Client: The target is the putative N-acetyltransferase YedL from Bordetella, possibly a single domain of it: MKRSAVMSTLLRPPQVFDSFDHFFSLTADGTLSCLGPLMRSAQAPGWLAGLKTAADTASVHGHVWERHTHGDELLSVVADHVVVHWCDGEHTSGQEDLPAGKSLLVPRGLWHRLELLCASQIFFLTPAQGGEHRKQEV

The starting design is a 69-residue minibinder: MTRVERLVREQIGQDAEILKLEEKISEAGIKYAEVEYRLDGEDYLAQVLFDKQNTNIVKDVSILRMVRN

Predicted starting complex, target first:
Amino acid sequence: MKRSAVMSTLLRPPQVFDSFDHFFSLTADGTLSCLGPLMRSAQAPGWLAGLKTAADTASVHGHVWERHTHGDELLSVVADHVVVHWCDGEHTSGQEDLPAGKSLLVPRGLWHRLELLCASQIFFLTPAQGGEHRKQEV
Amino acid sequence: MTRVERLVREQIGQDAEILKLEEKISEAGIKYAEVEYRLDGEDYLAQVLFDKQNTNIVKDVSILRMVRN
């Protein structure tokens, strides 16, 4: 009786996932849910966590500015080297150099884009919804 | 409908209004489609990355909601 109720409502043993094939959704109640191999922000409440291998700037749409209106974002470079360009949309801008081992907190509302100096591995924790994107006029 | 468009529509939905579809190759040699489209009154940019050896296989998809200044 008691075991049946527990088994029907909880994960049994811990599960192993390939970190590059899955993303995870974190909700405010502390629940983590595994998503399939493709990130779908419209399908997840809360926050999305993932680890991505990216070959170059274009393969992560690094020419597109993005901001998250529903929360801050954590970007961590696990391998190689990323430059994060940012601007506040008025007259303040900058860039941050992130070699492997460095992380950047990107405040909500701040426009940013990624430039990969080489193929890199990036961990992100970002609001699942509220993403806005804008092409950069060159 | 072309093969690339069919593959793209599998990712963005059959009802999407495609405004622009370009086939591109990145510096690292990744073949991809860049798609500007409209769905349910919203503007999107999608990147559909293909497998390097077999372009009938989609390896990654990004769907970005676009806003205007």
């Amino acid at each position: 009786m008691k075991r049946s109720a527990v088994m029907s409502t909880l994960l049994r043993p811990p599960q192993v996932f390939d970190s590059f094939d899955h993303f995870f959704s974190l909700t405010a109640d502390g629940t983590l849910s595994c998503l399939g191999p493709l990130m779908r922000s419209a399908q997840a409440p809360g926050w999305l966590a993932g680890l991505k291998t990216a070959a170059d700037t274009a393969s992560v749409h690094g020419h597109v500015w993005e901001r998250h209106t529903h929360g801050d974002e954590l970007l961590s470079v696990v391998a190689d080297h990323v430059v994060v360009h940012w601007c506040d949309g008025e007259h303040t801008s900058g860039q941050e150099d992130l070699p492997a081992g460095k992380s950047l907190l990107v405040p909500r509302g701040l426009w940013h884009r990624l430039e990969l100096l080489c193929a890199s591995q990036i961990f992100f924790l970002t609001p699942a919804q509220g993403g806005e994107h804008r092409k950069q006029e060159v | 409908m072309t093969r690339v468009e069919r593959l793209v529509r599998e990712q963005i939905g059959q009802d999407a209004e495609i405004l622009k579809l370009e086939e591109k190759i990145s510096e690292a040699g990744i073949k991809y489609a860049e798609v500007e489209y409209r769905l349910d009154g919203e503007d999107y940019l999608a990147q559909v990355l293909f497998d390097k050896q077999n372009t009938n296989i989609v390896k990654d998809v990004s769907i970005l909601r676009m806003v205007r200044n």

How does it sit?

Consultant: All structures and binding outcomes here are computed from modeled complexes, not measured. The binder's fourth strand, around L64 to M66, runs along target residues G131 to R134, pairing backbones at H133. Its third strand lies against target S59, H61 and K135, while binder residues 26 to 28 hydrogen-bond to target D56. Each round mutates the working design, the best so far.

Client: What does M66Y do?

Consultant: Binder M66, in the fourth strand, rests against target H133 and R134. The mutation is a large predicted loss. Tyrosine lies against target K135 instead, and binder R65 loses its hydrogen bond to target G131. In these surroundings, the ring may disturb the strand's fit.

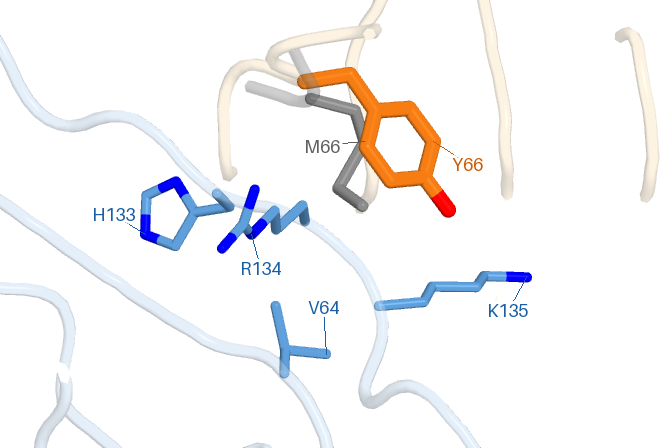
M66Y near target H133, R134 and K135, with the old side chain gray, the new one orange and target residues blue. These views use one predicted model apiece and draw its polar contacts as dashes; some don't hold up in repeat predictions, and the text doesn't count them.

Client: And Q47R with D60M?

Consultant: Binder Q47, in the third strand, touches target H61 and hydrogen-bonds to its backbone; binder D60, in the fourth, forms a salt bridge with target K52. The pair is far less likely to bind, by the model, and finds no reliable placement. Losing the bridge may matter, but neither mutation can be singled out.

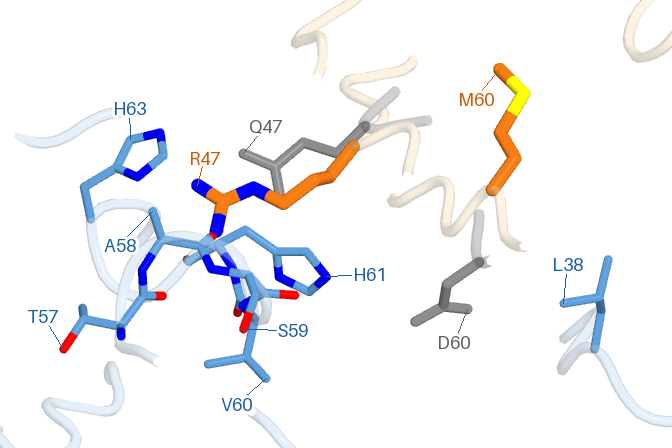
Q47R and D60M, overlaid on the earlier pose, near target L38, S59 and H61.

Client: What about R65I?

Consultant: Binder R65 forms a salt bridge with target E132 and hydrogen-bonds to G131 and H133. This variant is predicted to bind much worse. Only a backbone hydrogen bond to H133 remains, suggesting that arginine's reach and charge help secure the strand.

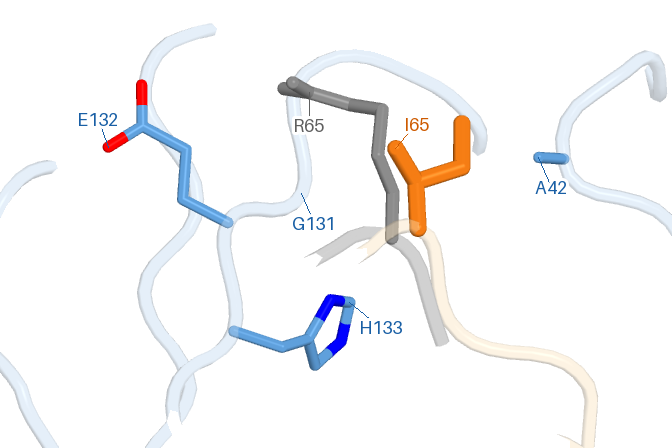
R65I beside target G131, E132 and H133.

Client: Suppose S26H and R65E come together?

Consultant: Binder S26, in the first strand, hydrogen-bonds to target D56, and R65 pairs with target E132. The calculation strongly disfavors the combination, leaving its position on the target uncertain. Crowding and charge repulsion are both plausible, though this round cannot separate them.

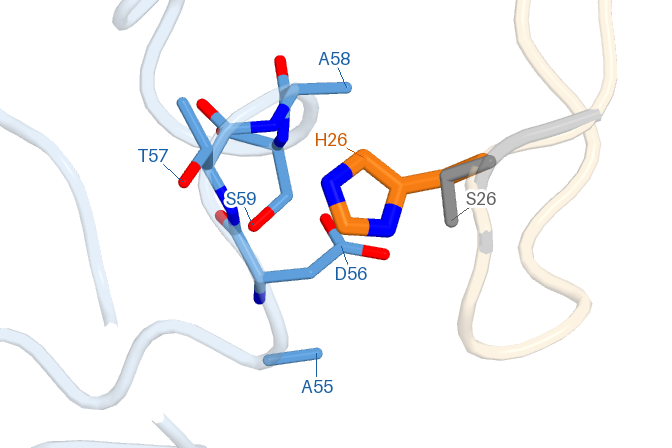
S26H, overlaid on the earlier pose, near target D56 and A58.

Client: How does Q47E fare?

Consultant: Binder Q47 has its contact and backbone-directed hydrogen bond with target H61. The swap is computed to be unfavorable. Glutamate still touches H61 but loses the bond, and its charge is probably costly to shield from water.

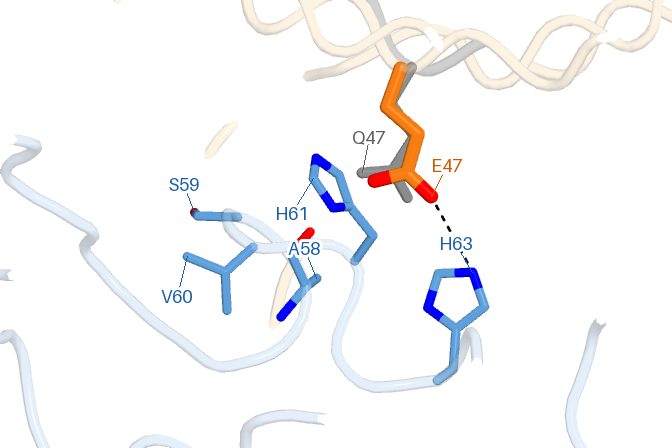
Q47E near target S59, V60 and H61.

Client: And D60F?

Consultant: This replaces the binder's partner for target K52. The predicted loss is large, and no dependable arrangement emerges. A bulky, neutral ring presumably cannot stand in for an acid beside lysine.

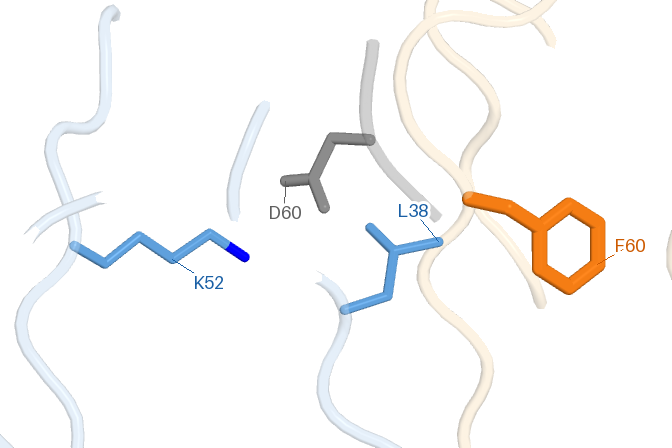
D60F, overlaid on the earlier pose, near target L38 and K52.

Client: What happens with A28Y plus V61M?

Consultant: Binder A28, in a loop, nestles against target A55 and D56, its backbone bonding to D56. Binder V61, in the fourth strand, has no consistent target contact. Together the mutations are predicted to bind far worse, without a trustworthy docking position. Tyrosine may overfill alanine's space, but methionine could also contribute.

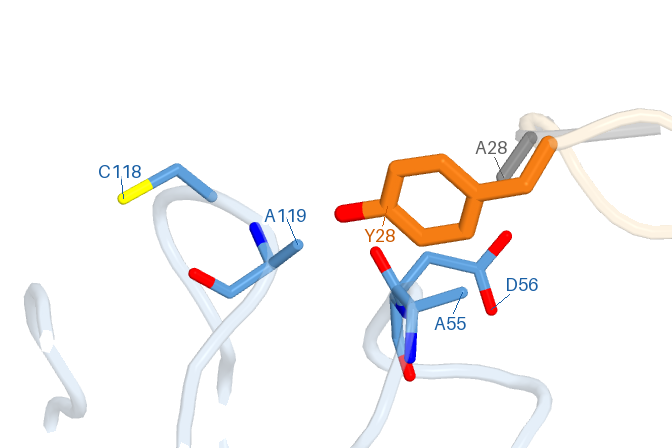
A28Y, overlaid on the earlier pose, near target A55 and D56.

Client: What about R65E alone?

Consultant: Binder R65's partners are target G131, E132 and H133. The reversal is computed to be highly unfavorable. The backbone bonds to H133 survive, but the E132 bridge and G131 bond vanish, as with isoleucine. Backbone pairing therefore seems insufficient, and this mutation could account for the earlier loss alongside S26H.

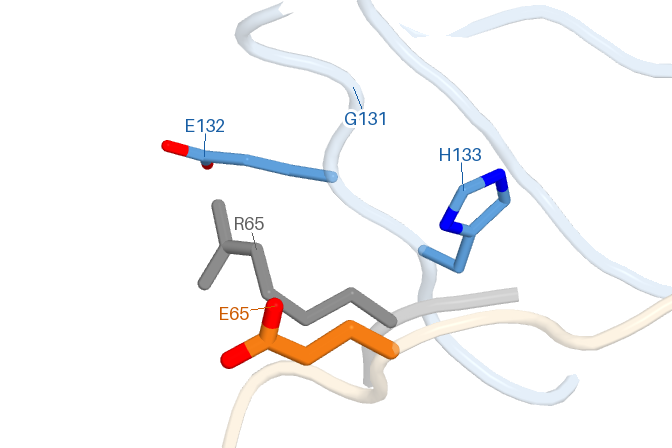
R65E beside target G131, E132 and H133.

Client: And Q47L?

Consultant: Again the starting point is binder Q47, touching and hydrogen-bonding to target H61. Leucine is favored by the calculation and enters the working design. It keeps the H61 contact without the hydrogen bond. Glutamate loses that bond too, so the difference probably lies in a nonpolar side chain suiting this patch better than a charged one.

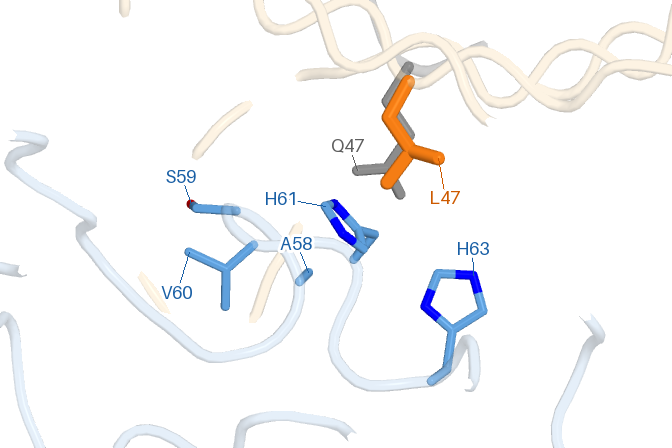
Q47L near target S59, V60 and H61.

Client: How about L45E?

Consultant: Binder L45, in the third strand, leans on target K135. The variant is less likely to bind, by the model. Glutamate adds a salt bridge with K135 and a hydrogen bond to target H61, but binder D60 and R65 lose bridges to target R40 and E132, and binder I30 leaves target A55. The local gains apparently cost more elsewhere.

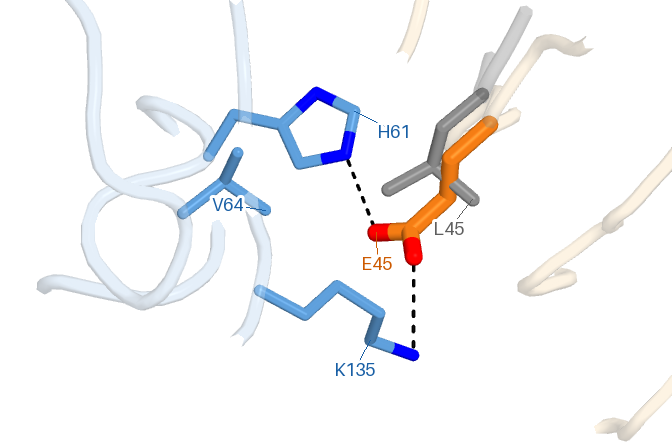
L45E near target H61, V64 and K135.

Client: What does L64V do?

Consultant: Binder L64 sits against target H61, V64 and H133. The result is a large predicted loss, with no convincing complex to inspect. Valine branches right beside the backbone, which might interfere with the strand's fit.

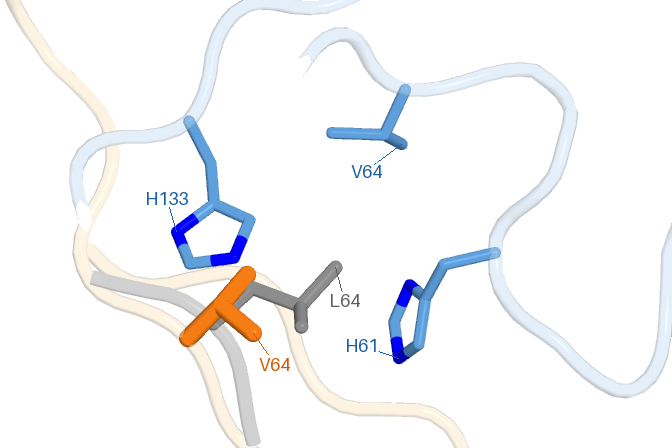
Binder L64V near target H61, V64 and H133.

Client: And D60E?

Consultant: In the working design, binder D60 bridges to target R40 and K52. Predicted binding is about unchanged, so aspartate stays. Glutamate keeps K52, gives up R40 and touches target L38. Elsewhere, binder K59 pairs with target D21, while binder Y32 leaves target A58. Preserving an acid for K52 seems to be what counts.

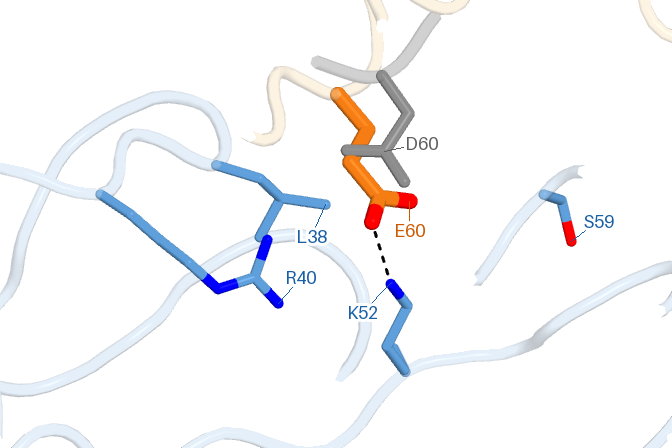
D60E near target L38, R40 and K52.

Client: What about L45M?

Consultant: Binder L45's contact is target K135. The calculation shows no clear preference, and leucine is retained. Methionine touches K135 too, though binder D60 loses its bridge to target R40. Either nonpolar side chain can probably lie along lysine's hydrocarbon stem.

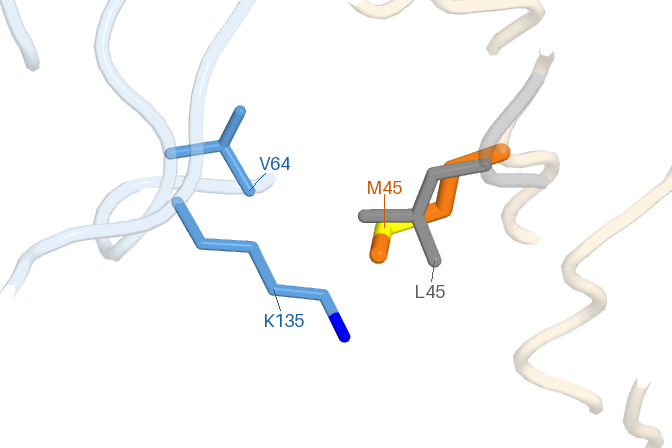
L45M near target V64 and K135.

Client: How does S26T fare?

Consultant: Binder S26 offers its hydroxyl to target D56. Threonine is predicted to bind worse. It keeps the bond and presses against target D56 and A58, but binder A28 and I30 lose target A55, and binder Y32 loses A58. The extra methyl may nudge the neighboring residues away.

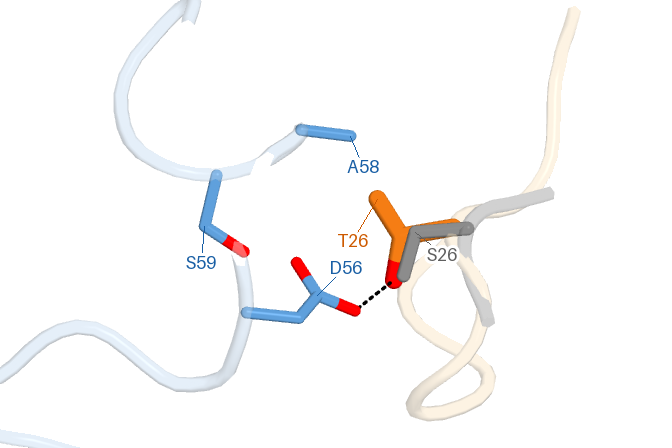
S26T beside target D56, A58 and S59.

Client: And L64G?

Consultant: This removes the binder side chain lying against target H61, V64 and H133. It is a predicted gain, and joins L47 in the working design. Glycine only grazes target G131 to H133. Binder I30 and Y32 pick up target S59 and H63, while binder M66 largely withdraws from H133 and R134, and R65 loses a hydrogen bond to H133. The contacts don't fully explain the gain. Perhaps glycine lets the strand settle in a way that leucine and the stiffer valine cannot.

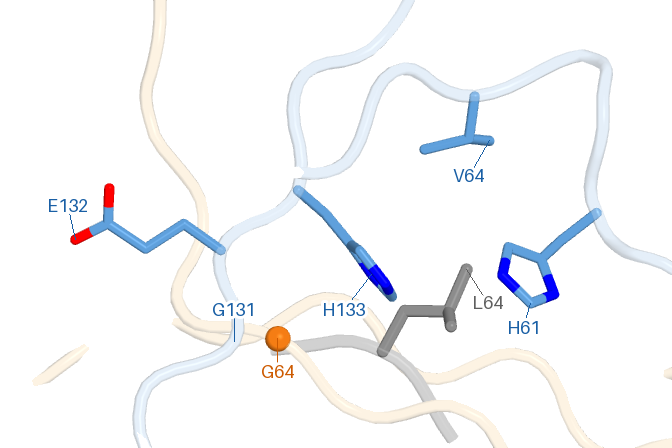
L64G near target H61, V64 and G131 to H133.

Client: What about L47F with M66Y?

Consultant: Binder L47 now touches target H61 and V64, while binder M66 merely brushes H133. The pair is more likely to bind, by the model, and both are kept. Phenylalanine covers target H61, V64 and H133, the residues binder L64 once touched, and tyrosine rests on K135. Binder E34 trades target H63 for a bridge to K135, and binder V67 gains target R134. Phenylalanine may fill room opened by glycine. Neither mutation earns separate credit, and M66Y's earlier loss suggests that its effect depends on its neighbors.

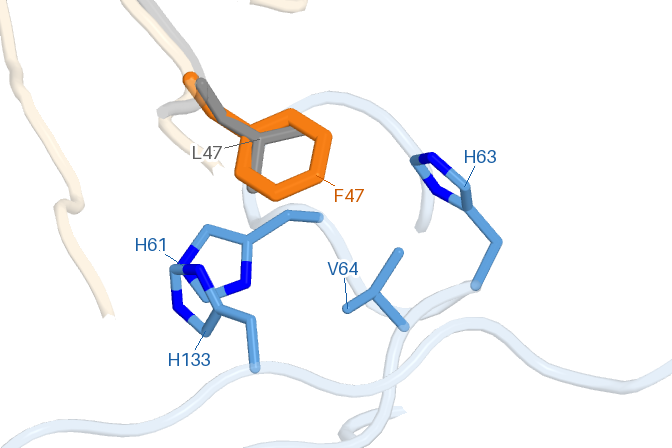
L47F near target H61, V64 and H133.

Client: Which design comes out best overall?

Consultant: The one with Q47F, L64G and M66Y, which has a confidently modeled interface and is predicted to bind far better than the start: MTRVERLVREQIGQDAEILKLEEKISEAGIKYAEVEYRLDGEDYLAFVLFDKQNTNIVKDVSIGRYVRN

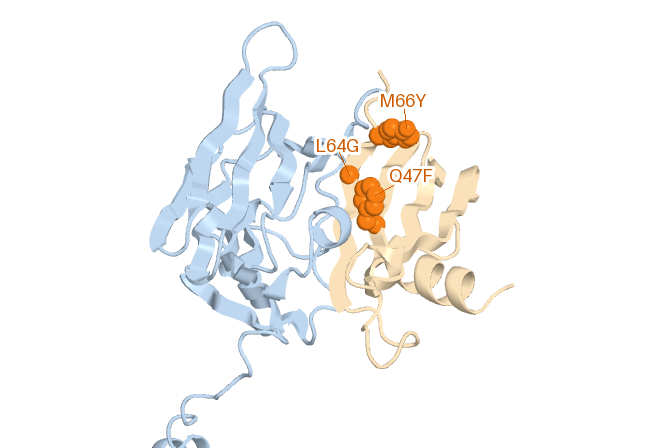
The final complex, with the target pale blue, the binder pale orange and side chains that differ from the start as orange spheres.

Client: So what does this target want from a binder?

Consultant: The predictions favor a strand paired with target G131 to H133, with arginine at binder position 65 for target E132. They favor aspartate or glutamate at binder 60 for target K52, and leucine or methionine at 45 against target K135. Small residues fit around target A55 and D56: serine at binder 26 and, less certainly, alanine at 28.

Target H61, V64 and H133 appear to want nonpolar cover from binder 47, best achieved with phenylalanine accompanied by glycine at 64 and tyrosine at 66. On the binder, the predictions argue against glutamate at 45 or 47, threonine at 26, valine at 64, phenylalanine at 60, replacing R65, and adding Y66 alone to the starting design.